The target is an anti-anti-sigma factor from Actinophytocola algeriensis.

Target sequence: MGEVDLTTAPLLSAQLELAEAVVVPPAPVILDLTRVTFFESAGVNVLLDHHGRCTELGTRLQVVGSRSVTRVLALVGVDKVIQVVSSQPGPPSESPSLA

Starting nanobody, numbered sequentially along the chain: QVQLQESGGGLVQAGGSLRLSCTASGRTFIIYTMGWFRQAPGKEREFVATVRWSGGSTDYADSVKGRFTISRDNAKNTVYLQMNSLKPEDTAVYYCAALLEIPGRPGGYKLYWGQGTQVTVSS

The two are predicted to dock like this:
């Protein structure tokens, strides 16, 4: 998943819905965006919508992202609402798969 | 529902000044952050400046520090960008961005964008 834009945002939403369906609160829903290279406003709003859904479920959304993604989120202030962590060298973080 | 309306763009000579305004209106919301991004033709949208509504802290792109000043009017839900010492490389469409909390849903935040206002700086 290299870009998140108006066309690919529904795929991200579907991935988050699957993770939300299996989460056992208070464990967080963790979304791995470390392979995402481009992130538009449609993608930001998917994250914000699912933050709301996680809050309703009694859990929280945590986003792991590339340097470019985490910078965009910080500049618009999303990192004050959603826990955002910069990408880590080494093995991928846990995340749900999509078919 | 929620709209961001930019104004204040236009054509100006290098060295001149412009002041952009952006007002958030529509349904009930709480402003978290407002700011400005810009996009020149054929280039990616880039950050210009933001202001956090609580406390008023600001952040600026290096290319505009010392020339641009962001400010806010809390009562009018309006952010301003005072652009001084304009250069031709500042030519772009300037987009207002706002991170808003929408009451009625726990954790209900949304990022809104304006339609943009053209700034053209001629040499």
């Amino acid at each position: 998943m290299g870009e998140v834009d108006l066309t690919t945002a529904p795929l991200l939403s579907a991935q988050l819905e699957l993770a939300e369906a299996v989460v056992v609160p208070p464990a967080p829903v963790i979304l791995d965006l470390t392979r995402v290279t481009f992130f538009e406003s449609a993608g930001v709003n998917v994250l914000l919508d699912h933050h709301g859904r996680c809050t309703e479920l009694g859990t929280r959304l945590q986003v792991v992202g590339s340097r470019s993604v985490t910078r965009v989120l910080a500049l618009v202030g999303v990192d004050k609402v959603i826990q955002v962590v910069s990408s880590q060298p080494g093995p991928p973080s846990e995340s749900p798969s999509l078919a | 529902q929620v709209q961001l309306q930019e104004s204040g763009g236009g054509l100006v000579q290098a060295g001149g000044s412009l002041r952009l305004s952006c007002t958030a209106s529509g349904r009930t919301f709480i402003i978290y952050t407002m700011g400005w991004f810009r996009q020149a033709p054929g280039k990616e949208r880039e950050f210009v400046a933001t202001v956090r509504w609580s406390g008023g802290s600001t952040d600026y792109a290096d290319s505009v520090k010392g020339r641009f000043t962001i400010s806010r009017d809390n009562a009018k839900n309006t952010v301003y960008l005072q652009m001084n010492s304009l250069k031709p490389e500042d030519t772009a469409v300037y987009y207002c961005a706002a991170l808003l909390e929408i009451p009625g849903r726990p954790g209900g935040y949304k990022l809104y964008w304006g339609q943009g206002t053209q700034v053209t700086v001629s040499s």

All structures and outcomes here come from computational prediction, and real binding may differ.

## Mutant 1

In the starting binder, our first template, CDR1 residue T33 rests against target V76, and CDR2 residue D59 grazes target L75. What do T33N and D59E do together?

The mutant is predicted to bind more tightly and becomes the template. N33 hydrogen-bonds to the backbone of target L75, and E59 forms a salt bridge with target R71, perhaps helped by its extra reach. Either replacement could account for the gain.

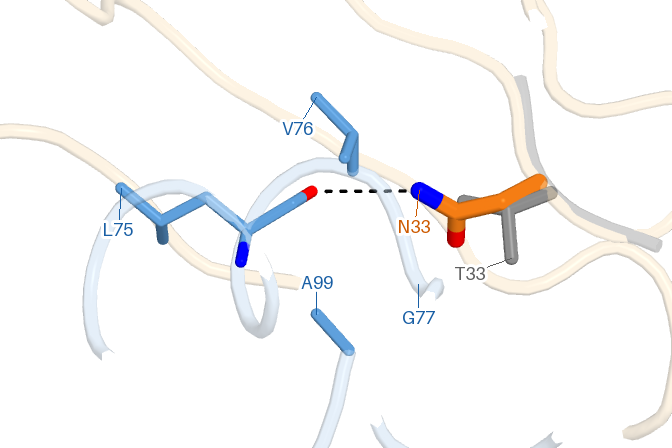
T33N beside target L75, V76, G77 and A99, with the old side chain gray, the new one orange and target residues blue. Throughout, dashed lines are the polar contacts of just the one model drawn; the text goes by what most predictions agree on, which may be fewer bonds.

## Mutant 2

Binder R52 in CDR2 has no stable partner. In CDR3, Y109 lies against target L48 and V81, while L111 touches target V44 and V76 and makes a backbone hydrogen bond to N45. How does the combination R52K, Y109M and L111I fare?

It comes out far behind in the prediction, with no reliable placement on the target. Reshaping two side chains on a hydrophobic surface may spoil the fit, though R52K could also contribute.

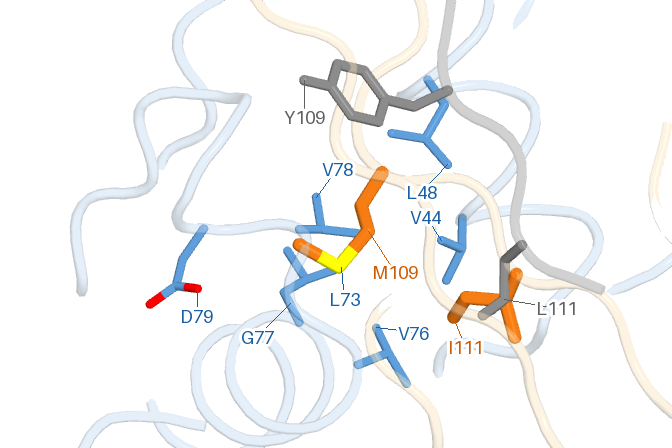
L111I and Y109M, overlaid on the template's pose, near target V44, L48, V76 and V78.

## Mutant 3

Binder L99 in CDR3 sits against target L48, G77 and V78. What happens with L99W?

Computed binding goes down sharply, and the model cannot settle on a complex. Tryptophan is hydrophobic like leucine, but its rigid double ring is probably too large for this spot.

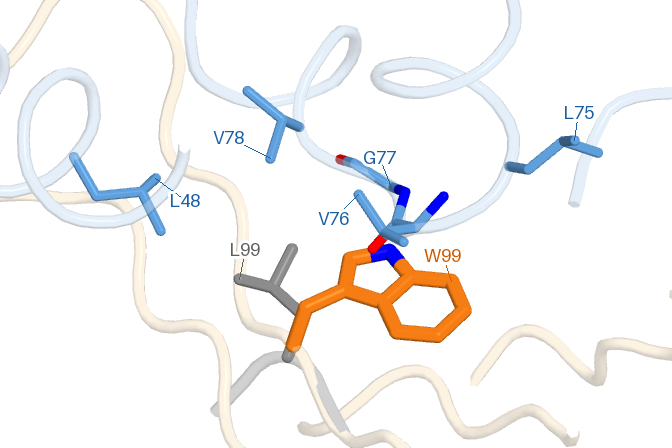
L99W, overlaid on the template's pose, near target L48, V76, G77 and V78.

## Mutant 4

While binder L99 meets target L48, G77 and V78, T50 in CDR2 only brushes target L75, and G107 in CDR3 skims target L48, H51 and G52. What follows from T50I, L99M and G107F?

This is a much poorer predicted binder, and its position is uncertain. Methionine may fit less snugly than branched leucine, or the added bulk at 50 or 107 may crowd the interface.

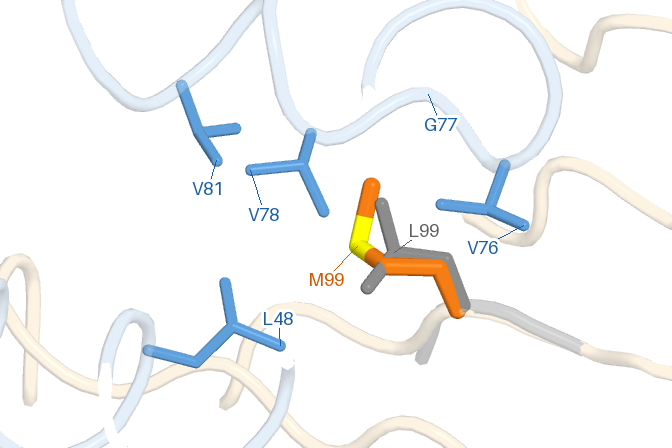
L99M, overlaid on the template's pose, near target L48, G77 and V78.

## Mutant 5

Binder L99 and Y109 share target L48, with L99 also reaching G77 and V78, and Y109 reaching V81. What is the effect of L99Y with Y109H?

The pair is expected to hurt badly, and no dependable binding arrangement emerges. A ring at 99 may again be too bulky, while the smaller, more polar histidine may cover the hydrophobic patch poorly.

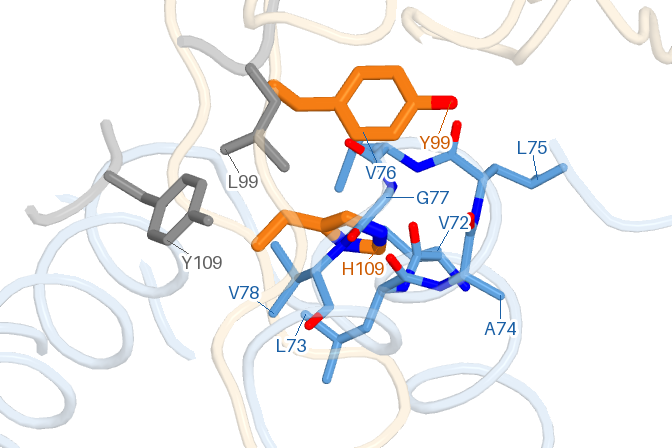
L99Y and Y109H, overlaid on the template's pose, near target L75, V76, G77 and V78.

## Mutant 6

Binder R105 in CDR3 lightly touches target D49 and E56, and L111 lies against target V44 and V76, with its backbone bonded to N45. How do R105M and L111Q change the prediction?

The mutant is predicted to bind far more weakly and cannot be placed with confidence. Glutamine brings a polar amide to two valines, and methionine removes a positive charge near two acidic residues. Both are plausible costs.

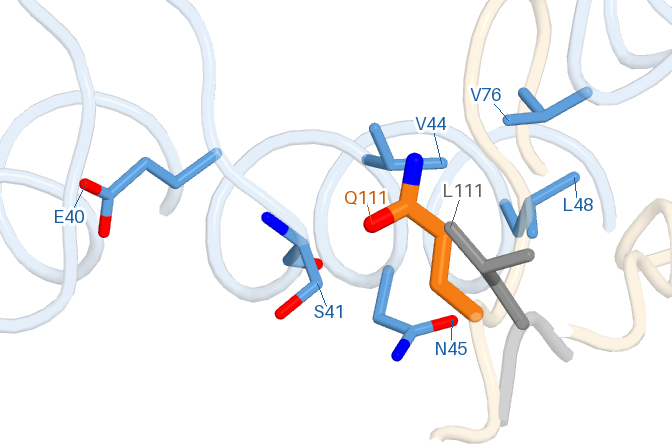
L111Q, overlaid on the template's pose, near target V44, N45 and V76.

## Mutant 7

Binder Y32 in CDR1 leans on target K80. R105 makes glancing contact with target D49 and E56, as G107 does with L48, H51 and G52. Where do Y32F, R105G and G107T leave the design?

They leave it far behind in the prediction, without a trustworthy pose. Moving a glycine within CDR3 may alter the loop's shape, but the mostly faint original contacts explain little.

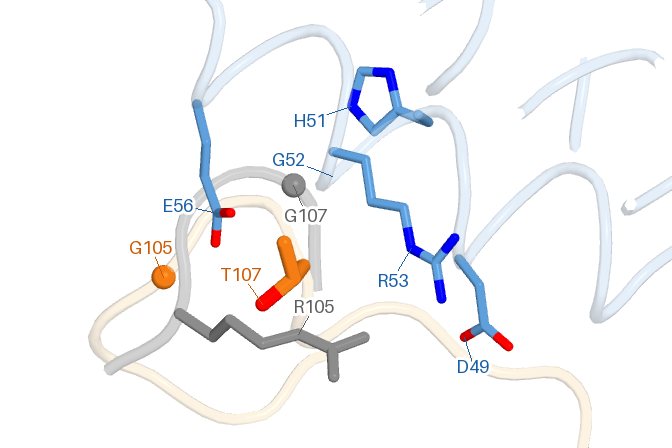
G107T and R105G near target D49, H51, G52 and E56.

## Mutant 8

The template still has Y32 against target K80. What does Y32V do alone?

Computed binding goes up, and this mutant becomes the template. V32 has no consistent target contact, but its neighbor N33 now rests on target V76, while binder K110 loses its packing against target N45. The smaller residue may let CDR1 settle better, although these shifts do not clearly explain the gain.

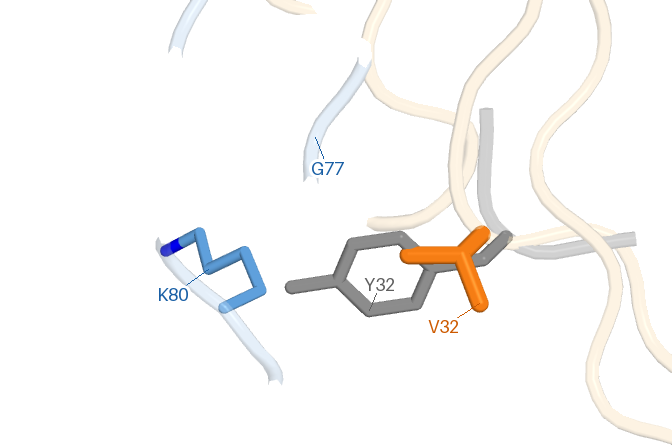
Y32V near target G77 and K80.

## Mutant 9

Binder E59 forms a salt bridge with target R71, and Y109 covers target L48 and V81. What comes of E59D with Y109E?

The result is a far poorer predicted binder. D59 keeps the salt bridge and touches target L75, whereas E109 retains V81 but loses L48. Placing a charge on this hydrophobic patch seems the likelier cause, though the two replacements are not separated.

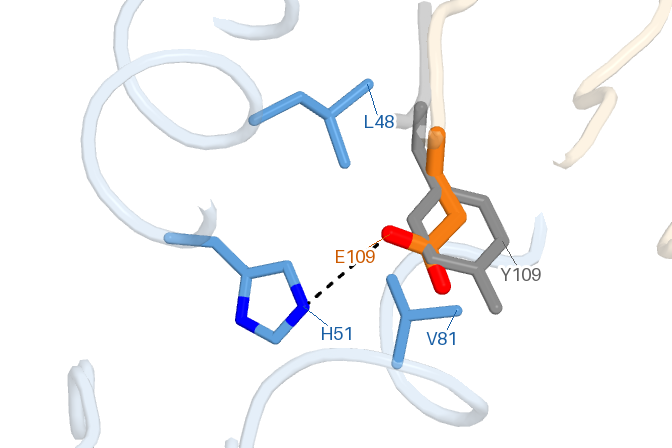
Y109E near target L48, H51 and V81.

## Mutant 10

Binder N33 hydrogen-bonds to the backbone of target L75 and nestles against V76 and G77. How does N33R compare?

It is predicted to bind much more weakly. R33 still touches target V76, but the hydrogen bond and the G77 contact are gone. A short polar side chain apparently suits this stretch of backbone better than a long charged one.

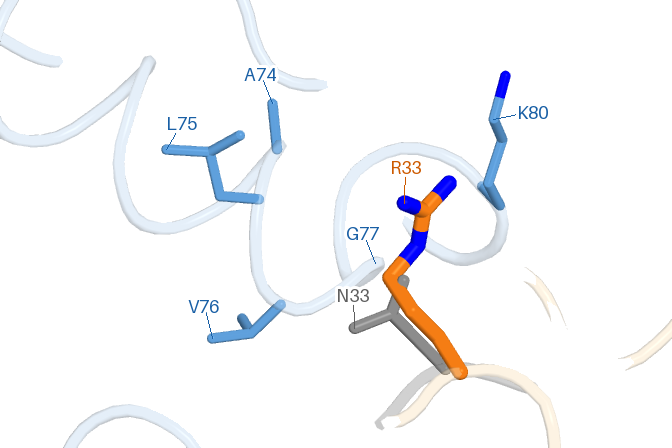
N33R near target L75, V76, G77 and K80.

## Mutant 11

Binder Y109 contacts target L48 and V81, and L111 contacts target V44 and V76 while bonding to N45 through its backbone. What happens when Y109L and L111F swap the aromatic and aliphatic roles?

Computed binding falls steeply. Yet L109 and F111 keep all those partners, and F111 adds target S41. The contacts do not explain the loss; exact shape may matter more than hydrophobicity alone.

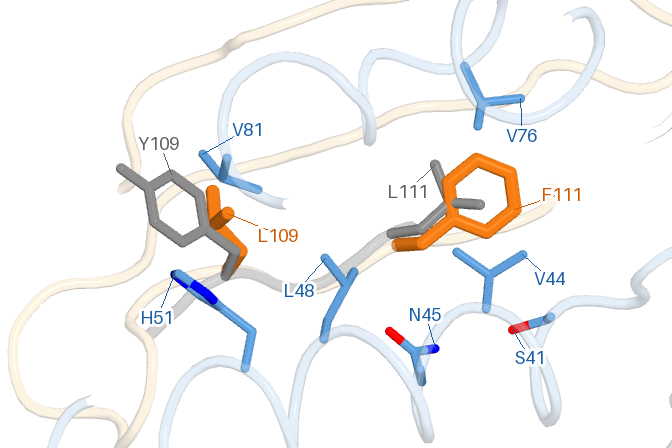
L111F and Y109L near target S41, V44, L48, V76 and V81.

## Mutant 12

The template again offers Y109 to target L48 and V81, and L111 to target V44, N45 and V76. What about Y109W with L111K?

This mutant comes out well behind in the prediction, with no convincing docked structure. Lysine would bring a charge to the target's valines, and tryptophan may not fit the space that tyrosine fills.

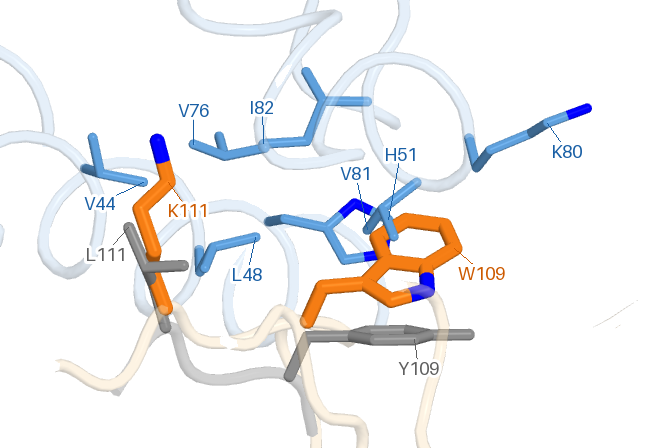
Y109W and L111K, overlaid on the template's pose, near target V44, L48, V76 and V81.

## Mutant 13

In the current CDR3, L99 touches target L48 and G77, G107 grazes target L48, H51 and G52, and K110 brushes target N45 and L48. What do L99I, G107S and K110R do together?

They are expected to help, and all three enter the template. I99 reaches target V76 and V78 as well as L48 and G77, R110 lies against target N45, and S107 has no lasting partner.

Elsewhere, binder V32 meets target K80, N33 hydrogen-bonds to the backbone of target V76, and framework F47 forms a backbone hydrogen bond with target P96, while L111 loses target V76. Isoleucine's branching may fill the hydrophobic site better, but no single replacement can be credited.

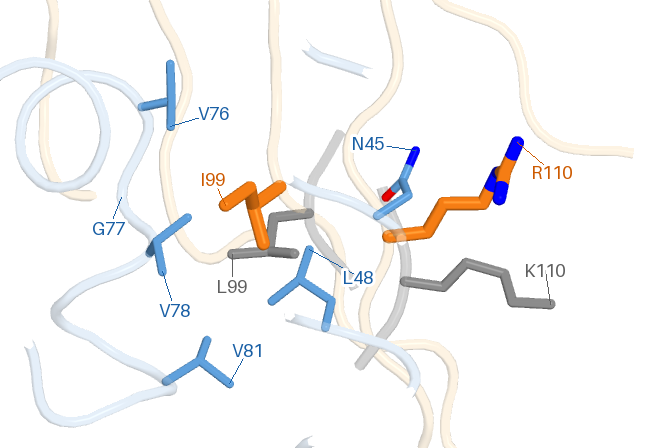
L99I and K110R near target N45, L48, V76, G77 and V78.

## Mutant 14

Binder N33 now bonds to the backbone of target V76 and touches V76 and G77. S107 has no regular contact, and L111 meets target S41 and V44, with its backbone bonded to N45. How do N33R, S107G and L111D fare?

Predicted binding is far weaker, and the binder's placement becomes unreliable. N33R was already costly alone, and aspartate beside target V44 probably adds a penalty. The part played by S107G is unknown.

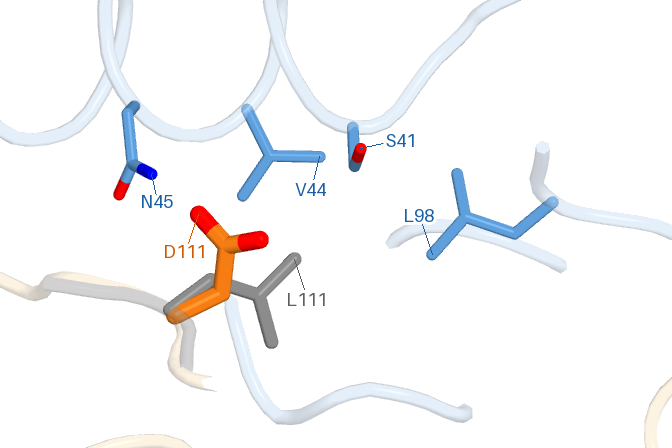
L111D, overlaid on the template's pose, near target S41, V44, N45 and L98.

## Mutant 15

Binder L111 sits against target S41 and V44 and holds its backbone bond to N45. What does L111F do by itself?

It comes out behind in the prediction. F111 keeps those contacts and adds target V76 and L98, but binder F47 stops resting against target P96. The larger ring may nudge the target's tail out of place, so touching more residues need not mean a better fit.

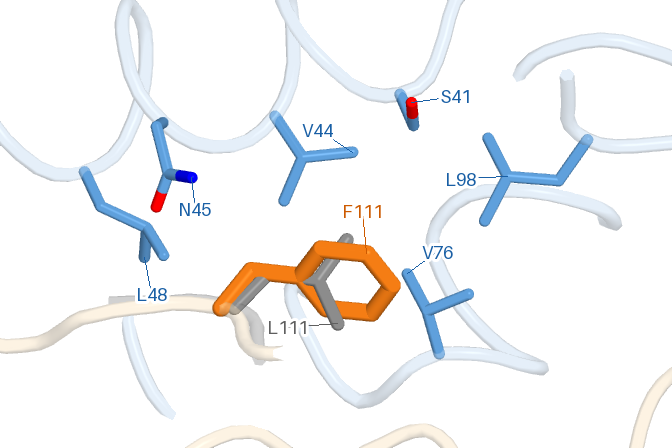
L111F near target S41, V44, V76 and L98.

## Mutant 16

In this template, binder T50 hydrogen-bonds to the backbone of target L75. What is the effect of T50L?

Computed binding drops a long way, and the model finds no secure pose. Leucine is larger and lacks the hydroxyl needed for that bond, which probably explains the loss. The earlier mutant carrying T50I is consistent with this.

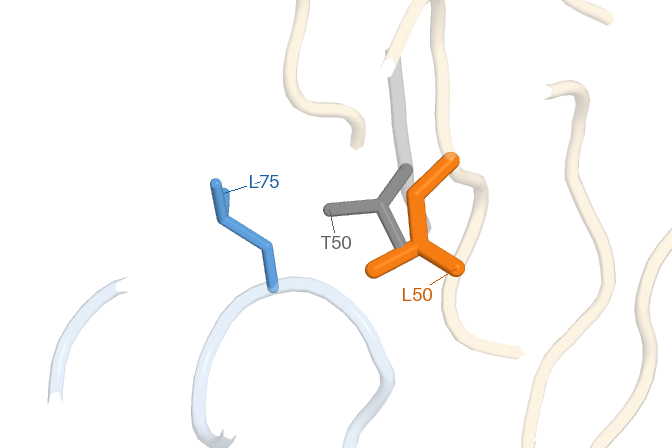
T50L beside target L75.

## Mutant 17

Binder L100 in CDR3 makes no sustained contact with the target. What does L100V change?

The mutant is a poorer predicted binder. V100 also stays clear of the target, but neighboring I99 loses target L48. Position 100 may therefore act indirectly, by shaping the loop that presents I99.

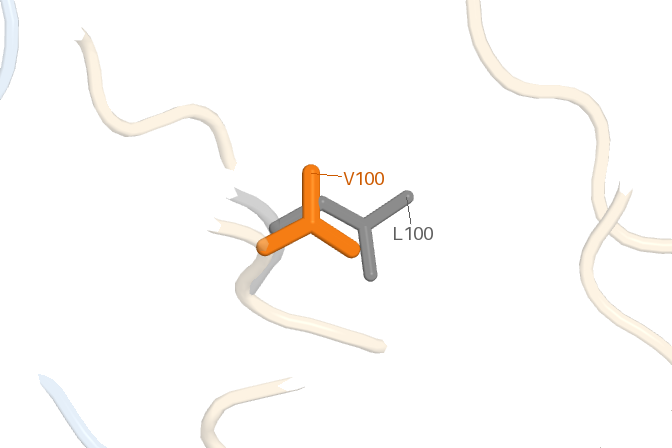
L100V, with no target residue close enough to be drawn.

## What the predictions favor

The best design overall is mutant 13, which carries Y32V, T33N, D59E, L99I, G107S and K110R. It is predicted to bind much more tightly than the starting nanobody, with a confidently modelled interface.

Final sequence: QVQLQESGGGLVQAGGSLRLSCTASGRTFIIVNMGWFRQAPGKEREFVATVRWSGGSTEYADSVKGRFTISRDNAKNTVYLQMNSLKPEDTAVYYCAAILEIPGRPSGYRLYWGQGTQVTVSS

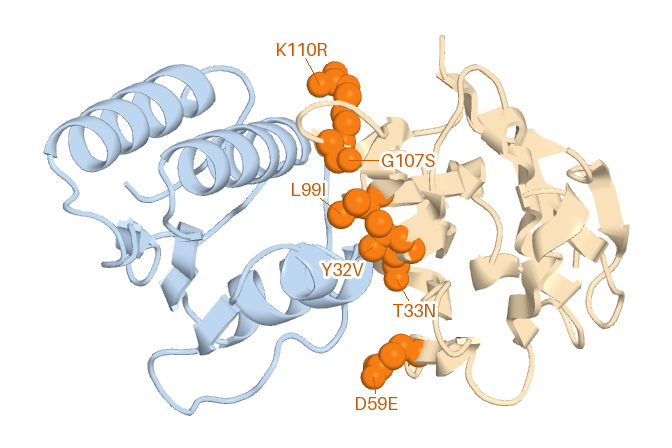
The final complex, with the target pale blue, the binder pale orange and side chains that differ from the start as orange spheres.

The predictions favor a closely fitted CDR3 on the target's hydrophobic helical surface. That means a branched aliphatic residue at binder position 99 against target L48 and V76 to V78, tyrosine at 109 against target L48, H51 and V81, and leucine at 111 against target S41 and V44. Every mutant altering 109 or 111 falls behind, although only L111F is tested alone.

Around that core, the predictions favor short polar side chains, N33 and T50, that hydrogen-bond to the backbone of target V76 and L75. Binder E59 supplies an acid for target R71, R52 pairs with target D79, and R110 rests on target N45. Valine does better than tyrosine at binder position 32, and leucine better than valine at 100. The framework also takes part, with binder F37, E44, R45, F47 and W113 meeting the target's tail from P96 to L98.

The changes to avoid, on these predictions, are large rings at binder position 99, arginine at 33, bulkier hydrophobic residues at 50, phenylalanine at 111, and probably charged or strongly polar side chains at 109 and 111.